The binder covered a largely nonpolar surface of an acyl-CoA-binding protein from Comamonadaceae, formed by the alanine-rich first helix, the loop that follows it and the end of the last helix. The binder was a 125-residue nanobody, and each chain is numbered sequentially here, without an antibody numbering scheme. All structures and statements about binding came from computation, with no experimental measurement behind them.

Target sequence: MSDLNTAFEAAKEAALNMSERPDNQTLLKLYGLYKQGAHGDNNEPKPGFTDFVASAKWNAWNQCKGMAQDDAKQQYIDMIQELL

Starting nanobody: QVQLVESGGGVVQTGDSLMLSCTVSGHTSSVKATGWFRQTPRKQREFVAAIDANGALTIYGNSVKGRFTVSRDNAKNMVYLRMNSLKPEDTAVYFCAVALKLSIGLRRENKYDYWGQGTQVTVSS

Computed backbone of the complex, before any changes:
């Protein structure tokens, strides 16, 4: 496993074990970066406007579109390290 | 059960370097992170640095960032704190501690399940 991928998986593990929640804006940015790092660009259809949570998540991932997966992984790691 | 022993403390001059070691024994496979904290008589215990079990994530306290480096040697079950550019403000008892869960909040002492006895570092002017 590469050093970047090892760090990305460790950052994911840490994020799953939060005792204090960051604000929603931070959580959505983390979500978007995680999805971009793990899967690449968002190619999912946009949810309906009345599904506010799904729309926010979709938009957060979509804002990362075009970012290289490794860059997204590094940004995710950096954000988690600031929160640790 | 996990046991921790710190070593490498001592008296040094401002600007010197010093390396602390934490030897971890017992059920070491359950360890997810190792942290360093320090205690002065007039202040609350302060987070210094932490490293996850694979060495992939490192975290530093703001007062030591850029000067201190945490590292590990898993073959020896050791975690190191290399302290460069030491200042009188770094004078403290340094403790290593281990967490059995990798989590947000590793700067907090209550995330750590086992603690060493501490080693004194004194930095003279």
């Amino acid at each position: 496993m590469s050093d970047l991928n090892t760090a990305f998986e460790a950052a994911k593990e840490a994020a799953l074990n939060m005792s204090e929640r960051p604000d929603n804006q931070t959580l959505l940015k983390l979500y978007g970066l995680y999805k971009q790092g793990a899967h690449g660009d968002n190619n999912e259809p946009k949810p309906g406007f009345t599904d506010f949570v799904a729309s926010a998540k979709w938009n957060a991932w979509n804002q990362c579109k075009g970012m290289a997966q490794d860059d997204a992984k590094q940004q995710y790691i950096d954000m988690i390290q600031e929160l640790l | 059960q996990v046991q921790l022993v710190e070593s490498g403390g001592g008296v040094v001059q401002t600007g010197d370097s010093l390396m602390l070691s934490c030897t971890v024994s017992g059920h070491t496979s359950s360890v997810k992170a190792t942290g360093w904290f320090r205690q002065t008589p007039r202040k609350q215990r302060e987070f210094v640095a932490a490293i996850d079990a694979n060495g992939a994530l490192t975290i530093y306290g703001n007062s030591v960032k850029g000067r201190f480096t945490v590292s590990r040697d898993n073959a020896k079950n050791m975690v190191y704190l290399r302290m460069n550019s030491l200042k009188p403000e770094d004078t403290a008892v340094y403790f290593c501690a281990v967490a059995l869960k990798l989590s947000i909040g590793l700067r907090r002492e209550n995330k750590y399940d086992y603690w060493g006895q501490g080693t004194q570092v004194t930095v003279s002017s």

In the starting design, which served as the first lead, Leu57 of CDR2 lay between the two helices, against target Ala7, Ala10, Gln81 and Leu84. From CDR3, Leu102 rested on the first helix, and Ile104 reached target Ala14, Ala15, Met18, Ile80 and Leu83. Each candidate was made from the current lead and compared with it. Residues below belong to the binder unless assigned to the target.

Ile104→Met + Asn110→Gly was predicted to improve binding. Met104 kept target Met18 and Leu83 but exchanged the other helix contacts for target Glu20 and Pro22, suggesting that a flexible, unbranched chain suited the loop. Gly105 gained a backbone hydrogen bond with target Leu83, while Lys32 in CDR1 lost its salt bridge to target Glu13. Position 110 made no lasting contact in either form, but the two changes were not separated. This candidate became the current lead.

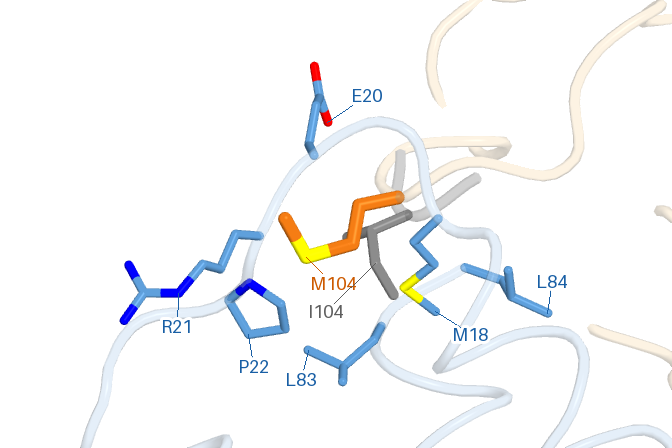
Ile104→Met beside target Met18, Glu20, Pro22 and Leu83, with the old binder laid onto the new pose, the old side chain gray, the new one orange and target residues blue. Here and below, any dashes link polar atoms that lie close in one sampled model; the text counts only contacts that most of the models share.

Ile59→Arg + Ser103→Trp + Gly105→Asp was far inferior by the score. Ile59 in CDR2 had rested on target Gln81 and Leu84, and Ser103 had only grazed the target. The candidate could not be placed reliably, so the effects of two new charges and a bulky ring remained unresolved.

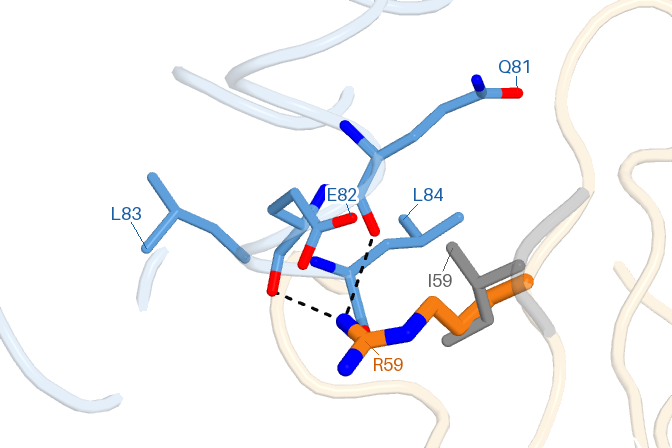
Ile59→Arg near target Gln81 and Leu84.

Leu102→Phe + Met104→Val + Lys111→Leu gave a poorer predicted binder. Phe102 left target Leu84 for contacts with target Asn17, Met18 and Ser19. The shorter Val104 no longer reached target Met18 or Leu83, and Leu111 gave up a salt bridge to target Glu20. These CDR3 losses may together have outweighed several new hydrogen bonds.

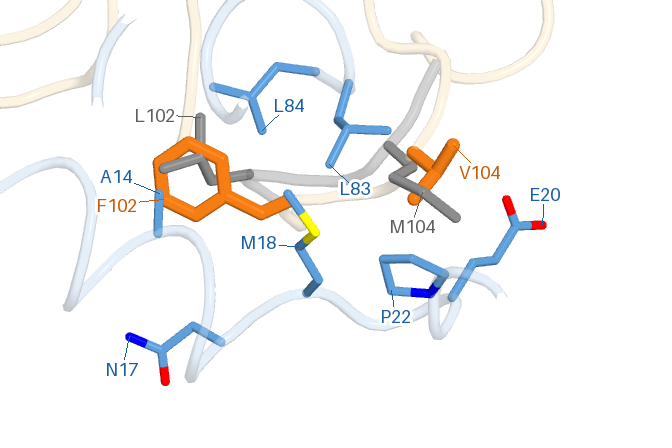
Leu102→Phe and Met104→Val among target Ala14, Asn17, Met18, Glu20 and Pro22.

Thr58→Ser left predicted binding essentially unchanged, and the current lead kept threonine. Both residues bonded to target Gln81 through the CDR2 backbone, which probably made the methyl group dispensable.

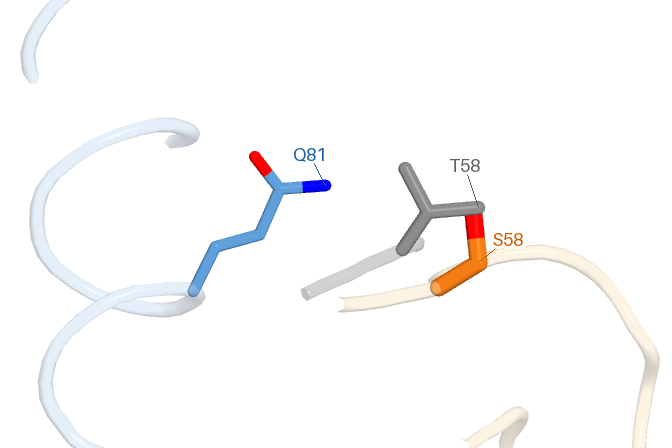
Thr58→Ser beside target Gln81.

Leu106→Ile was computed to be unfavorable. Either isomer at this CDR3 position touched target Leu84, but Leu57 lost target Ala11 and Ile59 lost target Gln81. Branching closer to the backbone may have shifted how the neighboring CDR2 sat on the helices.

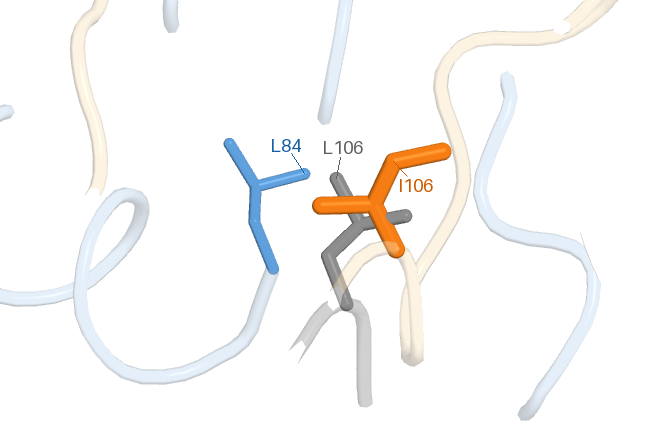
Leu106→Ile beside target Leu84.

Leu102→Asn was predicted to impair binding. Leucine had spanned target Ala14 and Leu84, whereas asparagine lay against target Asn17 and bonded through its backbone to target Ser19. The added hydrogen bonds apparently did not replace a nonpolar bridge between the two sides of the site.

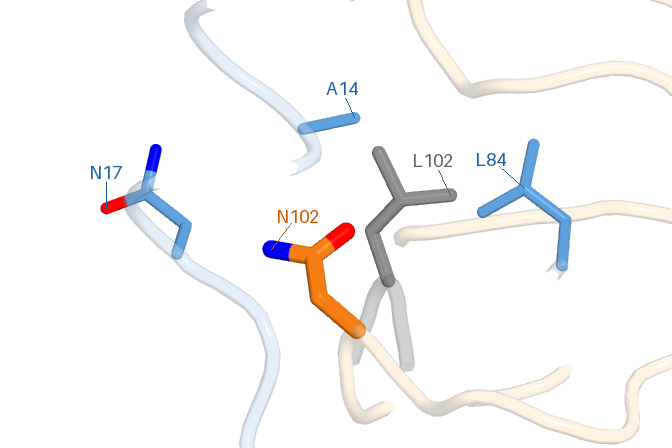
Leu102→Asn among target Ala14, Asn17 and Leu84.

Ala56→Leu + Ser103→His + Gly105→His was superior by the score. In CDR2, Leu56 settled onto target Thr6 and Ala10, on a helix that alanine had only brushed. His103 replaced a marginal contact with hydrogen bonds to target Ser19 and Glu20, as its longer, polar side chain might allow. His105 preserved the backbone bond to target Leu83, although Met104 lost its contact with that residue. The gain could not be assigned to one change, and all three were carried forward.

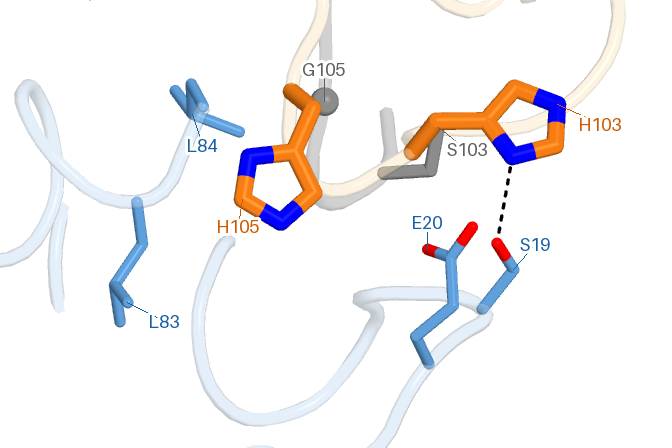
Ser103→His and Gly105→His near target Ser19, Glu20, Leu83 and Leu84.

Ile59→Lys + Leu106→Phe was predicted to diminish binding sharply. Both original side chains had leaned on target Leu84, and no dependable complex emerged without them. A charge and a rigid ring may have been poor partners for that terminal leucine.

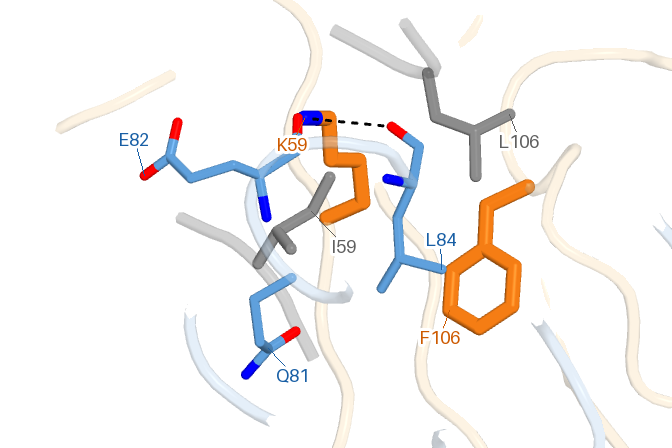
Ile59→Lys and Leu106→Phe around target Gln81, Glu82 and Leu84.

Leu57→Met + Leu102→Pro was computed to be highly unfavorable. Leu57 had covered target Ala10, Ala11 and Leu84, and Leu102 had by now added a backbone bond with target Ser19. Proline restricts the backbone and lacks an amide hydrogen, so it may have distorted CDR3, but the modelled placement was too uncertain to tell.

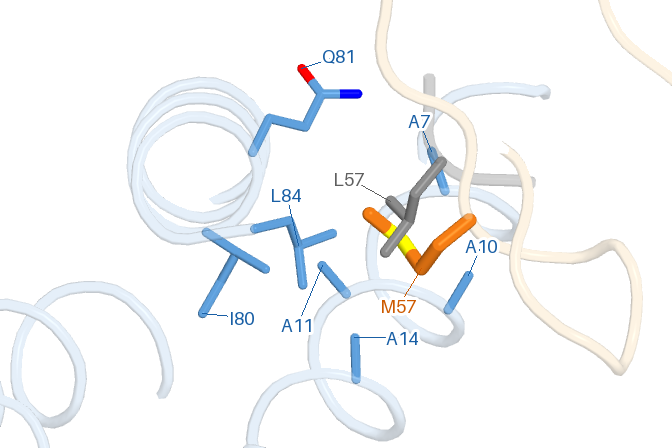
Leu57→Met among target Ala10, Ala11, Gln81 and Leu84.

With Leu56→Ser + Leu106→Arg, the candidate was a much poorer predicted binder. The leucines had contacted target Thr6 and Ala10 on one side and target Leu84 on the other. Their polar replacements yielded no reliable binding mode, plausibly because nonpolar cover was removed from both.

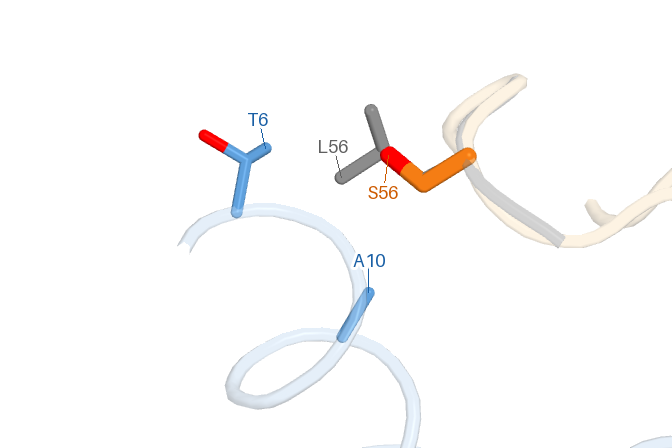
Leu56→Ser beside target Thr6 and Ala10.

Leu56→Ala + Thr58→Tyr + Leu106→Arg was predicted to impair binding severely. The changes involved the contacts with target Thr6, Ala10, Gln81 and Leu84, and no trustworthy pose remained. Earlier leads had accommodated Ala56, which cast more suspicion on the tyrosine or the arginine.

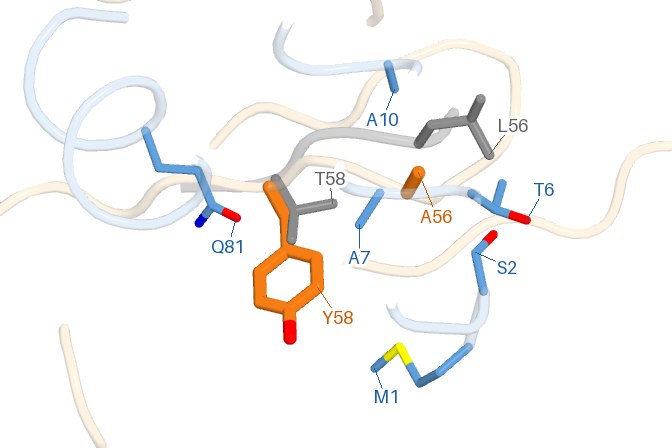
Leu56→Ala and Thr58→Tyr near target Thr6, Ala7, Ala10 and Gln81.

Leu57→Ala + Ile59→Leu was markedly inferior by the score. Both original residues had helped enclose target Leu84, and the candidate found no well-defined position. Alanine was probably too short to bridge the helices, although the reshaped side chain at position 59 may also have contributed.

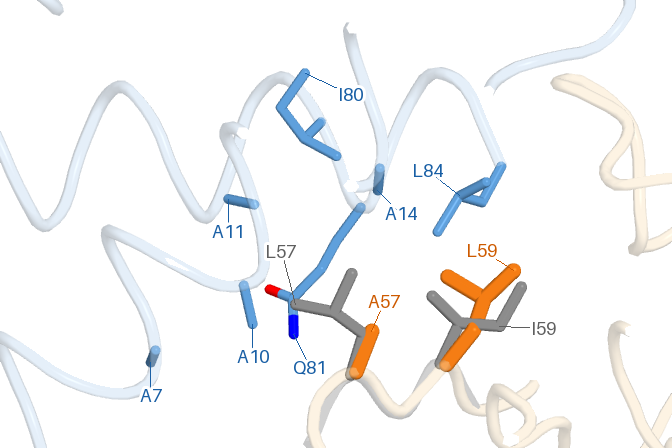
Leu57→Ala and Ile59→Leu near target Ala10, Ala11, Gln81 and Leu84, with the variant laid onto the earlier design's pose.

Asn54→Ser was predicted to boost binding. Asparagine at this CDR2 position had made no persistent contact, and serine only skimmed target Ala10, so direct contacts explained little. Elsewhere, Leu57 regained target Gln81 and Met104 regained target Leu83, suggesting that the smaller residue let the binder seat more closely. The candidate became the current lead.

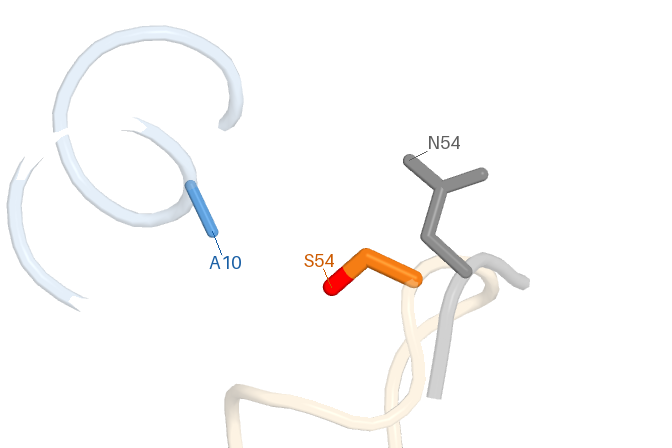
Asn54→Ser near target Ala10.

Leu56→Ala + His103→Ser + Met104→Leu produced a far poorer predicted binder. Ala56 retained target Thr6 and Ala7 but lost target Ala10. Ser103 lacked the histidine's hydrogen bonds to target Ser19 and Glu20, and Leu104 also let go of target Glu20. A looser hold on the target loop was a likely cause, though no change was isolated.

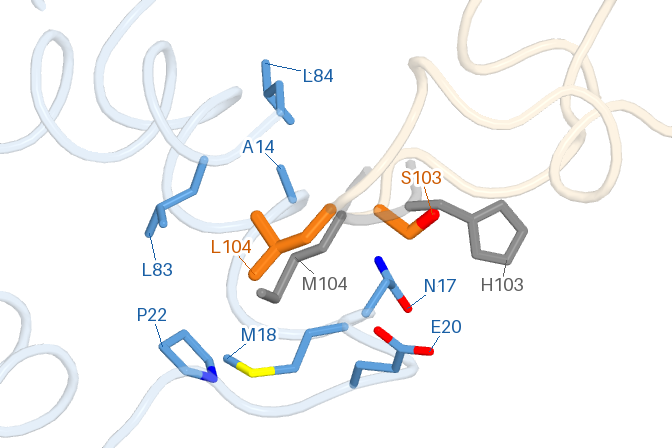
Met104→Leu and His103→Ser near target Asn17, Met18, Glu20 and Pro22, with the old binder laid onto the new pose.

Leu57→Phe was inferior by the score. The ring kept all of leucine's partners and added target Ile80, but Ile59 lost target Gln81. The extra bulk between the helices may have displaced its neighbor, so wider contact did not mean a better fit.

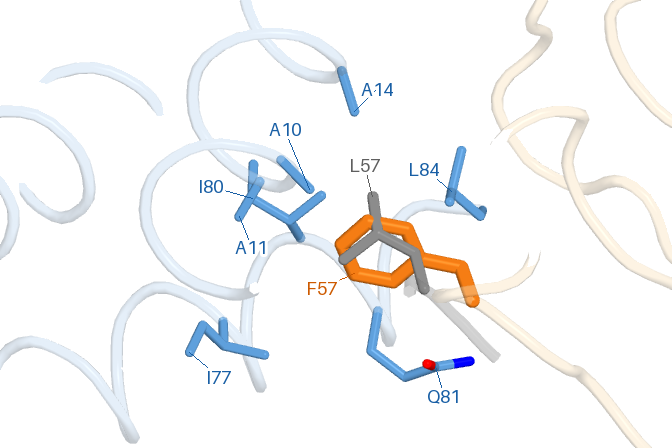
Leu57→Phe among target Ala10, Ala11, Ile80, Gln81 and Leu84.

His103→Pro + Met104→Leu + Lys111→Ala was computed to be strongly unfavorable. Pro103 made neither of the histidine's hydrogen bonds, Leu104 lost target Met18, and Ala111 could not form the salt bridge to target Glu20. The backbone bond from His105 to target Leu83 also disappeared. Together, the changes appeared to strip CDR3 of much of its polar anchoring.

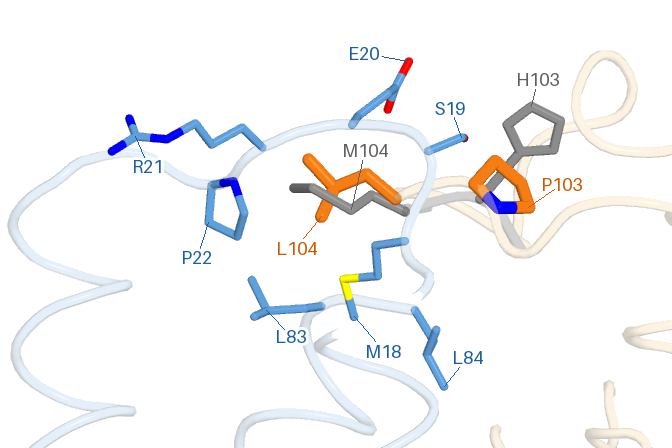
Met104→Leu and His103→Pro near target Met18, Ser19, Glu20 and Leu83.

Leu57→Ala + Leu106→Phe was predicted to diminish binding greatly. The two leucines had met target Leu84 from CDR2 and CDR3. Shrinking one while enlarging the other left no credible pose, consistent with a need for closely matched shapes around that residue.

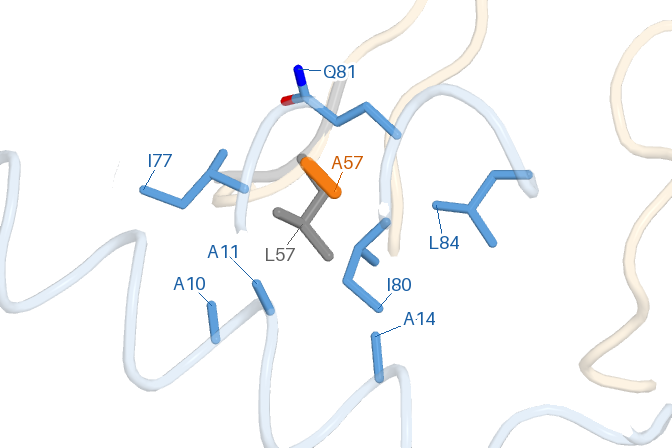
Leu57→Ala near target Ala10, Ala11, Gln81 and Leu84, with the variant laid onto the earlier design's pose.

Leu57→Tyr made the nanobody a much poorer predicted binder. Tyrosine left target Ala10 and reached target Ile77 and Ile80, hydrogen bonding to the backbone of the former. Meanwhile Leu56 lost target Thr6, Ile59 lost target Gln81, and His103 lost its bond to target Glu20. Accommodating the hydroxyl seemed to disturb the interface more widely than the phenylalanine ring had.

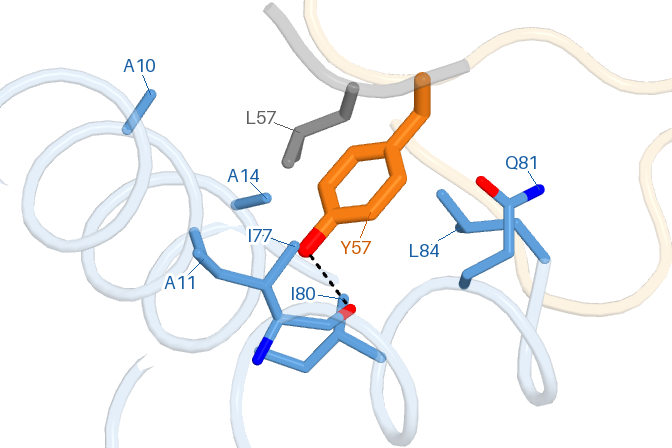
Leu57→Tyr among target Ala11, Ile77, Ile80, Gln81 and Leu84.

Thr58→Ala + Leu102→Gly was far inferior by the score. Ala58 kept the backbone bond to target Gln81, but Gly102 lost target Ala14 and Leu84 along with the backbone bond to target Ser19. His103 picked up contacts in the vacated area and gave up its own bond to target Ser19. Removal of the leucine was therefore the likelier cause.

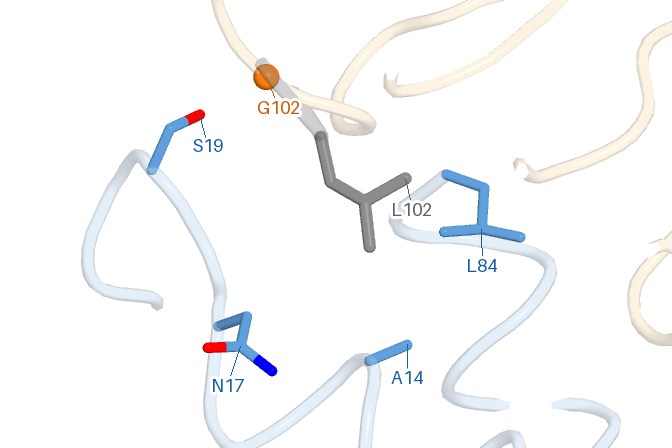
Leu102→Gly near target Ala14, Asn17, Ser19 and Leu84.

The best design overall was the lead obtained with Asn54→Ser. It carried Asn54→Ser + Ala56→Leu + Ser103→His + Ile104→Met + Gly105→His + Asn110→Gly and was a far better predicted binder than the starting nanobody, with a confidently modelled interface.

Final nanobody: QVQLVESGGGVVQTGDSLMLSCTVSGHTSSVKATGWFRQTPRKQREFVAAIDASGLLTIYGNSVKGRFTVSRDNAKNMVYLRMNSLKPEDTAVYFCAVALKLHMHLRREGKYDYWGQGTQVTVSS

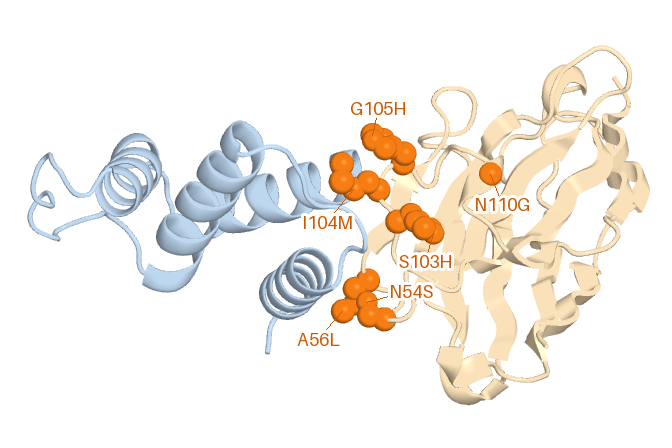
The whole final complex, with the target pale blue, the binder pale orange and the side chains that differ from the start shown as orange spheres.

Against this target, the predictions favored medium-sized aliphatic side chains on the helices: Leu57, Ile59, Leu102 and Leu106 around target Leu84, with Leu56, Leu57 and Leu102 covering the alanine-rich face. Along the target loop they favored a hydrogen-bonding His103, a flexible Met104 and a positive Lys111, all converging on target Glu20, although these were only varied in combination. Positions 58 and 105 bonded through their backbones and each accommodated more than one side chain, while serine was preferred to asparagine at position 54. The predictions argued against aromatic rings at position 57, asparagine at 102 and even isoleucine at 106. Combined changes further cautioned against truncating 57 or 102, placing charges at 59 or 106, and introducing proline at 102 or 103.